Student: The target is a DUF2442 domain-containing protein from Methylococcales. Its sequence is: MRTATTTETHQALGIIPSAPWRVLNIKIEPCHRLQVTFMDGSTGWVDLSQWLRSGRIDGSIFEALREEDFFRLAAVELGVITWPNGADLSPDAMYDALQQSAEWKPS
The binder is a nanobody, and the parent sequence at the outset is: EVQLVESGGGQVETGGSLRLSCQASGSIEIFSAFAWFRQRPGKEREFVATIELEDGKTTYGSSVKGRFTISRDNAKSTVYLQMNSLKPEDTAVYYCYAPSSNSRSWGQGTQVTVSS

Folding the sequences together gives this model.
């Protein structure tokens, strides 16, 4: 019901999200977390703390995100979460994860 | 859309001081933070300093810590970078940057040249 109703309601009102997985806005939270709102109005939490502590990102563009004050410089550009050093998060993977759970905590 | 305009750049001798300003076209309280970046000749932009607007916490890049101070004046919608003990390696175009919940702003930059 809800999934079909939501799609039908948007079409009836002439409002169809052209790219629902694109990020509309973010709220920066302590401890490497983000609240994310997508173009379709869905929301969820992203927790990057585990991934950023891992050795897998050593030497990469993401290393700078370990510093909390640099992490907080995140913004949205053209529907993508970006940092001023050019790091970004794929909106597709994030959107897919957050359709399945209220929180995405990559490792 | 809030515009950011840097000023205060110029030429100064080694050991000298300059104060950069970044003026916003609107209230800076809509931003979560302000930051200064610089681009040295032939290099990528690099982090210089940031100030969180909620609590005033500041952080500095290792090459400028102890010599540069970031500050703000909300009434003037302005963020400053006080640069002391300048060195030739501080020669760069300095940019201010401000993120918001759904956008970001960069200034067009101001040139700082430190001569021997």
């Amino acid at each position: 019901m809800r999934t079909a109703t939501t799609t039908e309601t948007h079409q009836a009102l002439g409002i169809i999200p052209s790219a629902p997985w694109r990020v509309l806005n973010i709220k920066i939270e302590p401890c490497h977390r983000l609240q994310v709102t997508f173009m379709d109005g869905s929301t969820g939490w992203v927790d990057l703390s585990q991934w950023l502590r891992s050795g897998r990102i050593d030497g990469s563009i993401f290393e700078a995100l370990r510093e909390e004050d640099f992490f907080r410089l995140a913004a949205v550009e053209l529907g993508v979460i970006t940092w001023p050093n050019g790091a970004d998060l794929s909106p597709d993977a994030m959107y897919d994860a957050l359709q399945q759970s209220a929180e995405w905590k990559p490792s | 859309e809030v515009q950011l305009v840097e000023s205060g750049g110029g030429q100064v001798e080694t050991g000298g001081s300059l104060r950069l300003s970044c003026q916003a076209s609107g209230s800076i309280e809509i931003f979560s933070a302000f930051a200064w970046f610089r681009q040295r000749p032939g290099k990528e932009r690099e982090f210089v300093a940031t100030i969180e607007l909620e609590d005033g916490k500041t952080t500095y890049g290792s090459s400028v810590k102890g010599r540069f101070t970031i500050s703000r004046d909300n009434a003037k919608s302005t963020v400053y970078l006080q640069m002391n003990s300048l060195k030739p390696e501080d020669t760069a175009v300095y940019y201010c940057y401000a993120p918001s919940s759904n956008s970001r702003s960069w200034g067009q930059g101001t040139q700082v040249t430190v001569s021997s």
Where on the target does it sit, and how do we know?

Tutor: By computation only: the structures, and the verdicts on whether a mutation helps or hurts binding, are all modelled, and nothing here was measured. Numbers simply count along each chain, not by an antibody scheme. In the model, the nanobody covers a target helix carrying D69, F70, R72 and L73, the neighbouring strand residues N25, I26, A75 and E77, and P84 in a loop. L73 and P84 form a greasy patch met by the binder's A35, F37, Y97 and W106, with P99 also on L73. Around it lie charges: the binder's E52 pairs with R72 but sits near the like-charged D69, K57 pairs with D69, and R104 pairs with E77.

Student: Start with CDR3. What does R104N do, swapping a long, positive side chain for a short, neutral one?

Tutor: It is a much poorer predicted binder, so the parent sequence stays. R104 lies along the target's A75 and E77, forms a salt bridge with E77 and hydrogen-bonds to T82. With N104 the model finds no trustworthy placement. A likely reason is that asparagine has no charge to offer E77.

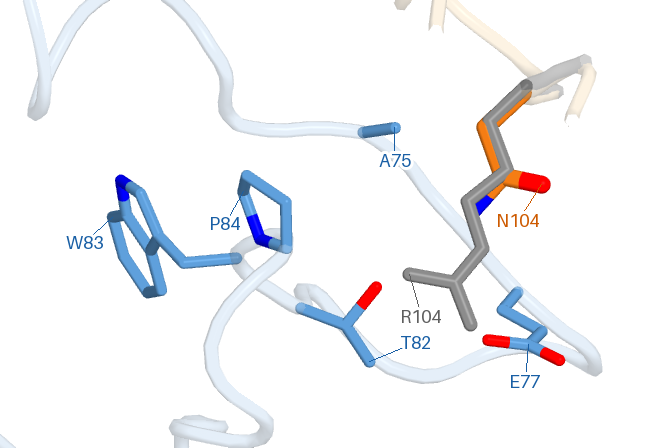
Close-up of R104N, with the old side chain in gray, the new one in orange and the target's A75, E77, T82, W83 and P84 in blue. These views use one predicted model apiece and draw its polar contacts as dashes; the text counts only contacts that most of the models share.

Student: The next design changes CDR2 and CDR3 together: E52H/S101K/S103I. How does it do?

Tutor: The modelled interface deteriorates badly, and the parent sequence is kept. In the parent, E52 has its salt bridge with R72, the backbone of S101 hydrogen-bonds to the backbone of I26, and S103 lightly touches A75 and V76. None of this survives in a dependable pose. Losing the negative charge opposite R72 may contribute, but three mutations came at once, so none can be blamed alone.

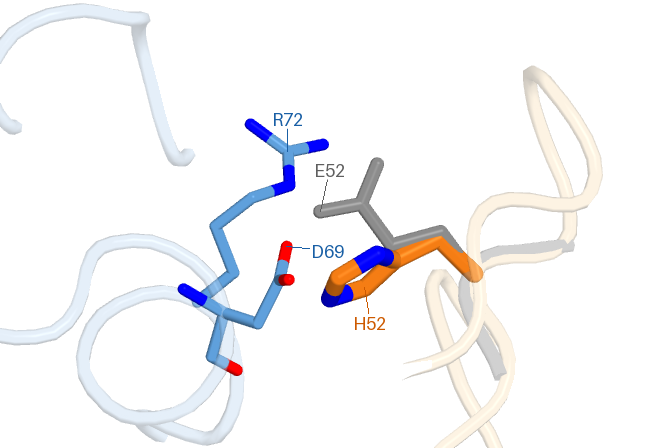
Close-up of E52H, laid onto the earlier design's pose, beside the target's D69 and R72.

Student: What about K57R/S100T/N102S, one mutation in CDR2 and two in CDR3, all fairly conservative?

Tutor: This one is a better predicted binder, and all three mutations go into the parent sequence. R57 keeps the salt bridge with the target's D69, though it also sits near the like-charged R72. S102 still rests against N25, as N102 did, and T100 makes only slight contact with A75. Elsewhere, the binder's E52 now lies against R72. The contacts don't show which mutation matters most.

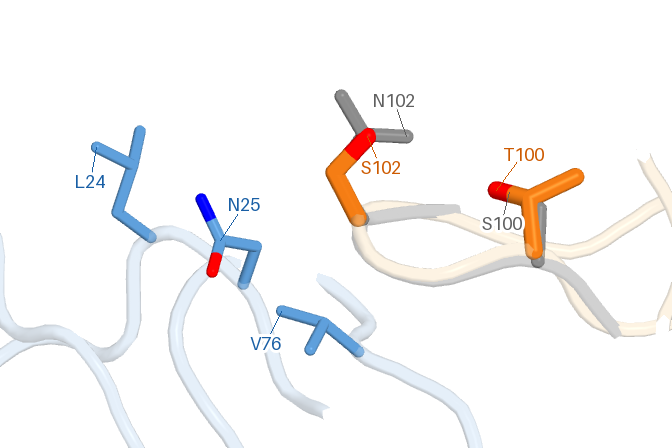
Close-up of N102S and S100T, with the target's L24, N25 and V76.

Student: Now S32D/A35L in CDR1 with S103F in CDR3: a new negative charge and two bigger side chains. Better or worse?

Tutor: Far worse in the predictions, so the parent sequence is unchanged. Before, A35 sits against the target's L73, while S32 makes slight contact with R72 and S103 with A75 and V76. The variant has no reliable pose. Leucine and phenylalanine may be too bulky for those spots, but the design can't separate their effects from that of D32.

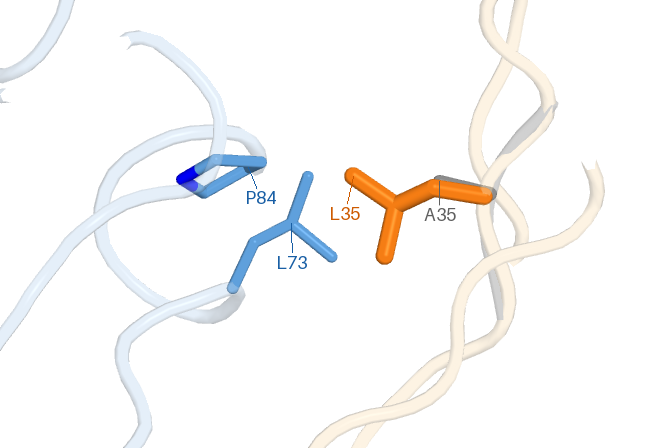
Close-up of A35L, laid onto the earlier design's pose, beside the target's L73 and P84.

Student: Take Y97 in CDR3 by itself. What if Y97G removes the side chain altogether?

Tutor: Predicted binding drops sharply, and Y97 stays. Its side chain hydrogen-bonds to the backbone of the target's L73 and packs against L73 and P84. Glycine can do neither, which probably explains why the model loses its confident placement. Because this is a single mutation, the loss belongs to position 97.

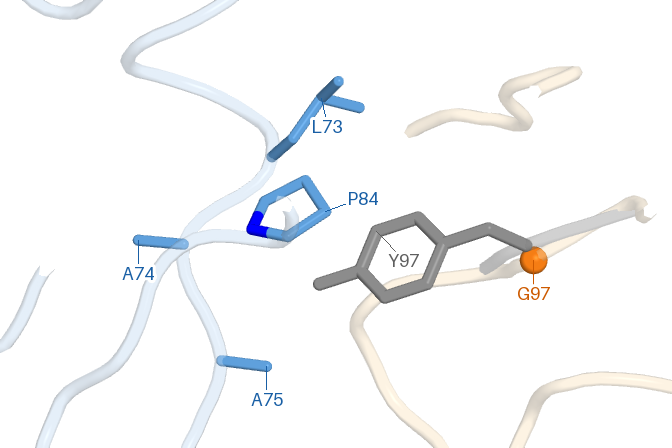
Close-up of Y97G, laid onto the earlier design's pose, with the target's L73, A74, A75 and P84.

Student: Would a small polar residue do instead? The design is Y97S/S102T, both in CDR3.

Tutor: No, it is again a much poorer predicted binder, and the parent sequence holds. Serine keeps a hydroxyl but has no ring to cover L73 and P84, a plausible cause given what Y97G shows. S102 had been resting on the target's N25; whether T102 adds to the damage is unclear, since no pose is trustworthy.

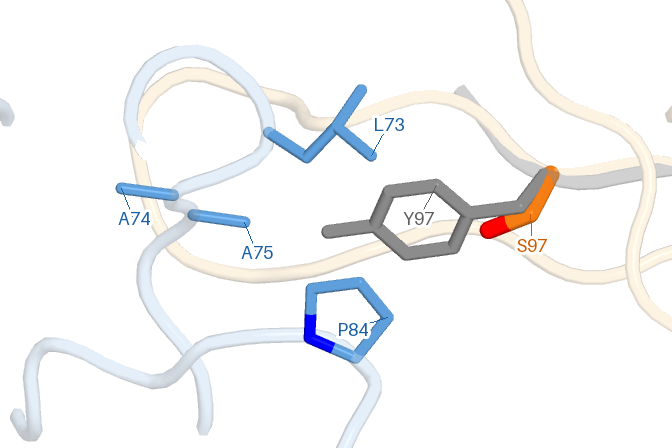
Close-up of Y97S, laid onto the earlier design's pose, with the target's L73, A74, A75 and P84.

Student: Then keep an aromatic ring: Y97W, paired with S32D in CDR1. Does that work?

Tutor: The modelled interface deteriorates just as severely, so neither mutation is kept. Tryptophan is aromatic but larger than tyrosine and lacks its hydroxyl, so it may not replace the contacts with L73 and P84. D32 would put a negative charge where S32 lightly touches R72, yet that brings no visible rescue. With two mutations and no firm pose, the blame can't be divided.

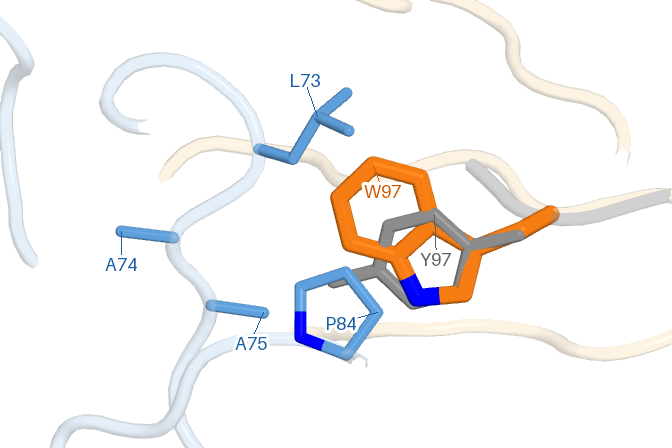
Close-up of Y97W, laid onto the earlier design's pose, with the target's L73, A74, A75 and P84.

Student: And Y97R alone, a long, positively charged side chain?

Tutor: Much poorer again by prediction, and the parent sequence keeps its tyrosine. The ring against L73 and P84 is gone, and no confident arrangement takes its place. A charged side chain is probably a bad match for that greasy patch.

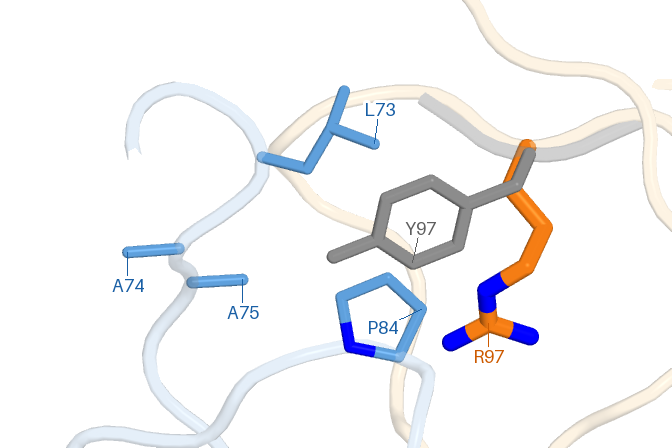
Close-up of Y97R, laid onto the earlier design's pose, with the target's L73, A74, A75 and P84.

Student: Back to CDR2. T58V trades a hydroxyl for a methyl group at nearly the same size. What happens?

Tutor: Predicted binding is essentially unchanged, and the parent sequence keeps T58. The threonine only grazes the target's D69, and V58 has no lasting contact at all. With so little at stake there, a neutral result is unsurprising.

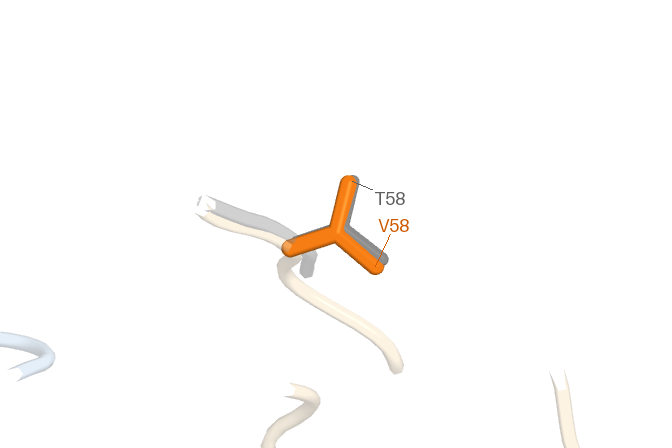
Close-up of T58V, where no target residue is close enough to be drawn.

Student: Next is A33G/A35L/T50Q, two mutations in CDR1 and one at T50 in CDR2. Does the interface tolerate them?

Tutor: It does not: the design is a far poorer predicted binder and is set aside. A35 packs on the target's L73, A33 brushes the same leucine, and T50 lightly touches D69 and L73. All of that becomes uncertain in the variant. Added bulk from L35 and Q50 may crowd the helix, though the three mutations can't be told apart.

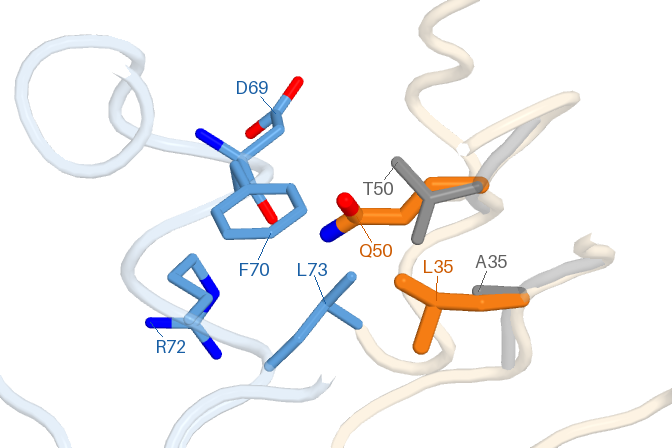
Close-up of T50Q and A35L, laid onto the earlier design's pose, with the target's D69, F70, R72 and L73.

Student: How about E52W/P99M, a large aromatic in CDR2 and a flexible side chain in CDR3?

Tutor: The predictions turn strongly against it, and the parent sequence stands. E52 packs on the target's R72 and forms a salt bridge with it; P99 packs on L73 and A75. The variant has no dependable pose. Tryptophan gives up the charge pairing with R72, while methionine gives up proline's rigidity, and either change could be responsible.

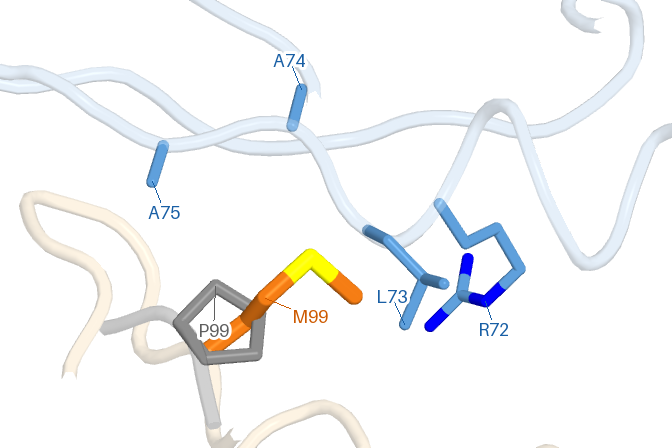
Close-up of P99M, laid onto the earlier design's pose, with the target's R72, L73, A74 and A75.

Student: Suppose only position 52 changes, to a smaller aromatic: E52F. Is losing the charge fatal?

Tutor: Not here: E52F is a better predicted binder and joins the parent sequence. The salt bridge with R72 disappears, but F52 packs on both D69 and R72. There are costs elsewhere, as T59 loses its hydrogen bond to D69 and Y97 its packing on L73. Perhaps the broad, uncharged ring makes up for them. It also means the failure of E52W/P99M can't be put down simply to losing the glutamate.

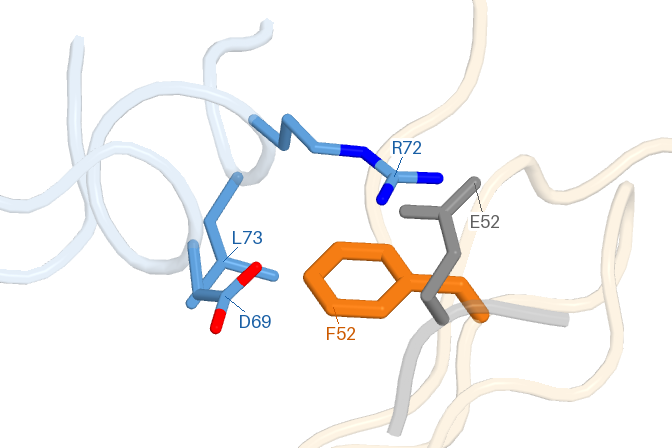
Close-up of E52F, with the target's D69, R72 and L73.

Student: In CDR3, S103K replaces a small side chain with a long, positive one. What do the predictions say?

Tutor: A much poorer binder, so S103 remains. The contacts don't explain it. K103 still lightly touches the target's A75 and V76, as serine did, and R104 even gains hydrogen bonds to T82 and to the backbone of W83. More hydrogen bonds in a model need not mean a better predicted interface.

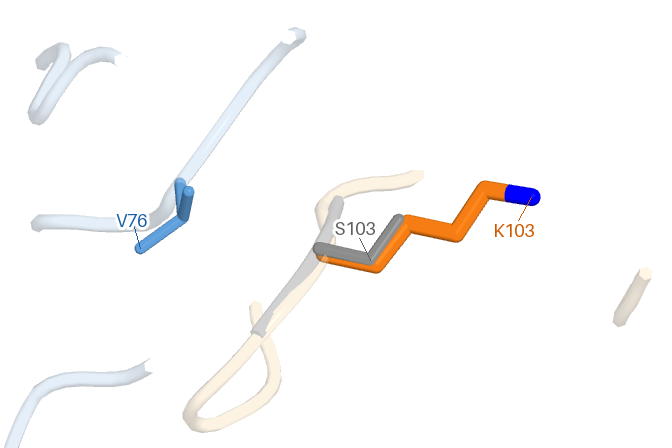
Close-up of S103K, beside the target's V76.

Student: And G56D, which adds a negative charge in CDR2?

Tutor: It makes no real difference to the prediction, and the parent sequence keeps G56. Neither glycine nor aspartate has a lasting contact with the target, which fits the flat result.

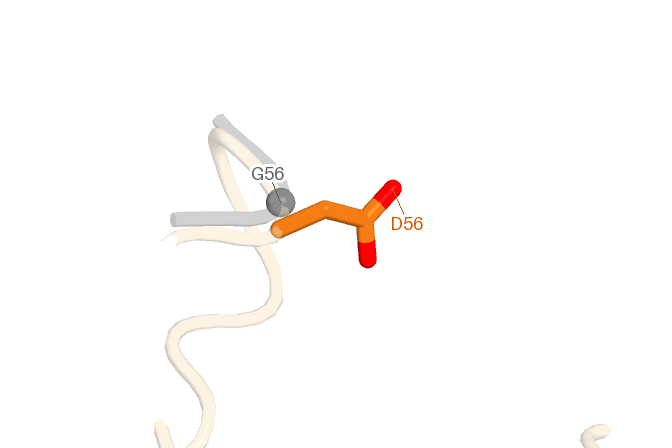
Close-up of G56D, where no target residue is close enough to be drawn.

Student: Return to R104, this time reversing its charge with R104E. Where does that lead?

Tutor: To a severe predicted loss, and the parent sequence keeps its arginine. R104 packs on the target's A75 and E77 and forms a salt bridge with E77. Glutamate would set negative against negative, so repulsion is the likely problem, and the model offers no confident pose.

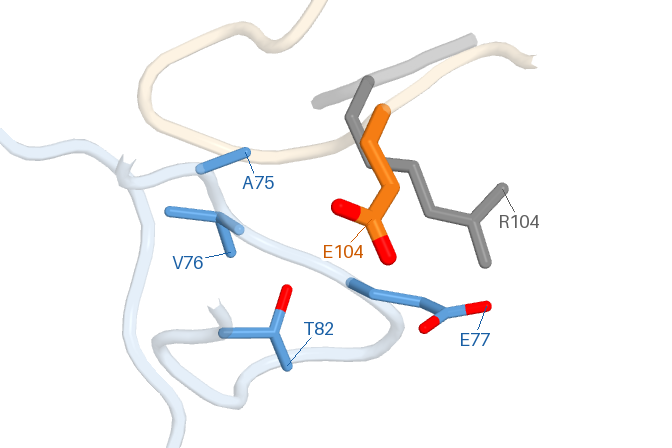
Close-up of R104E, laid onto the earlier design's pose, with the target's A75, V76, E77 and T82.

Student: F52Y just adds a hydroxyl to the new phenylalanine. Can that matter?

Tutor: By prediction it matters a great deal: the modelled interface becomes far worse, and F52 stays. Yet Y52 still packs on the target's D69 and R72, and its side chain gains a hydrogen bond to the backbone of D69. The listed contacts give no reason for the drop, so it is best left unexplained.

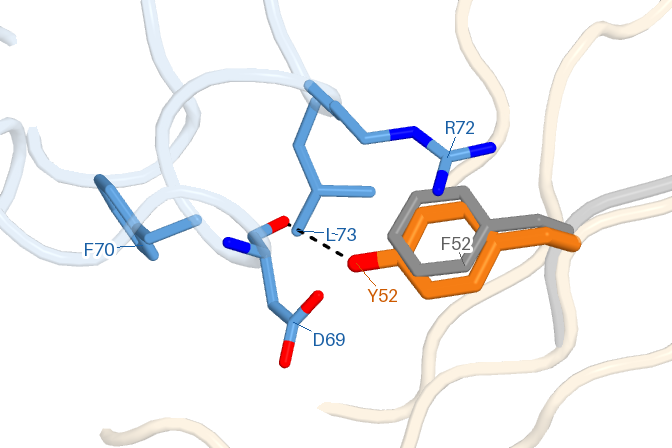
Close-up of F52Y, with the target's D69, F70, R72 and L73.

Student: Last, S32N/T58I, in CDR1 and CDR2. Do they change anything?

Tutor: They do: together they make a better predicted binder, and both enter the parent sequence. N32 now lightly touches the target's I28, where S32 had no steady contact. I58, like T58 before it, has none. That is too little to explain the gain or to share it out between the two.

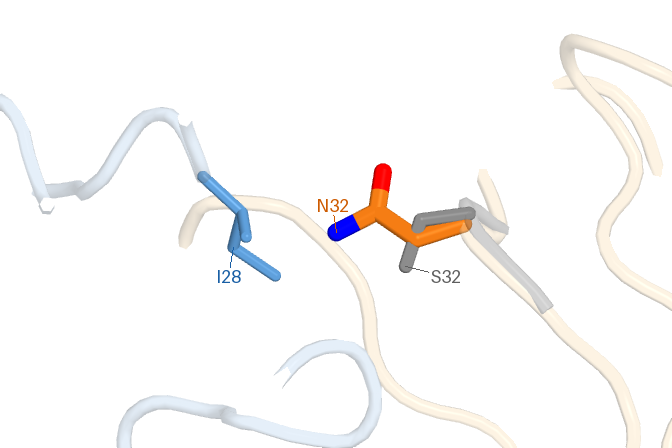
Close-up of S32N, beside the target's I28.

Student: So which design is the overall best?

Tutor: This last one, carrying S32N, E52F, K57R, T58I, S100T and N102S. It is predicted to be a far better binder than the starting nanobody, with a confident modelled interface. Its sequence is: EVQLVESGGGQVETGGSLRLSCQASGSIEIFNAFAWFRQRPGKEREFVATIFLEDGRITYGSSVKGRFTISRDNAKSTVYLQMNSLKPEDTAVYYCYAPTSSSRSWGQGTQVTVSS
F52 now packs on the target's D69, R72 and L73, and the binder's D55 forms a salt bridge with R72.

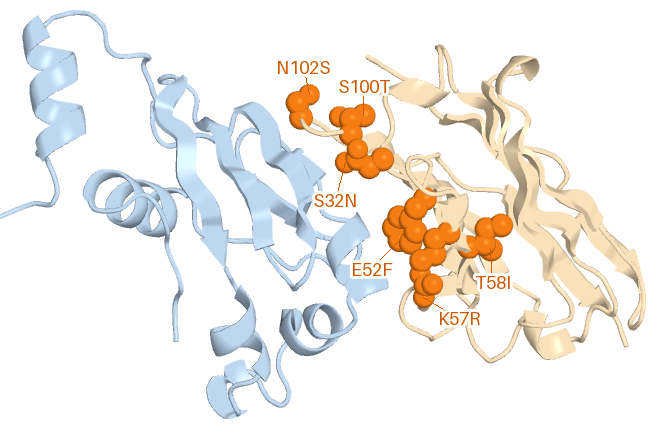
The whole final complex, with the target in pale blue, the binder in pale orange and the side chains that differ from the start as orange spheres.

Student: What, then, does this target want from a binder?

Tutor: The predictions favor a tyrosine at 97, to cover P84 and hydrogen-bond to the backbone of L73; glycine and arginine each fail there alone, and serine and tryptophan fail in company. They favor arginine at 104, facing E77, since both a neutral and a negative replacement fail. At 57, a positive charge suits D69: lysine and arginine both pair with it, though arginine's advantage was never isolated. At 52, phenylalanine beats glutamate, but that is no licence for any aromatic, as tyrosine does far worse.

Student: And what should a designer avoid, or feel free to vary?

Tutor: Avoid lysine at 103, and be wary of bulk there and at 35, where larger side chains appear only in failed combinations. Keeping A35 and P99 against L73 looks prudent, as does leaving S101, whose backbone bonds to I26, but no single mutation tests these. F37 and W106 also support the greasy patch and were never varied. Positions 56 and 58 look more forgiving, since G56D and T58V change little. At 32, asparagine appears in a successful pair and aspartate only in failures, so that preference is tentative. In short, the predictions favor a snug, greasy centre on L73 and P84, with opposite charges placed against D69, R72 and E77.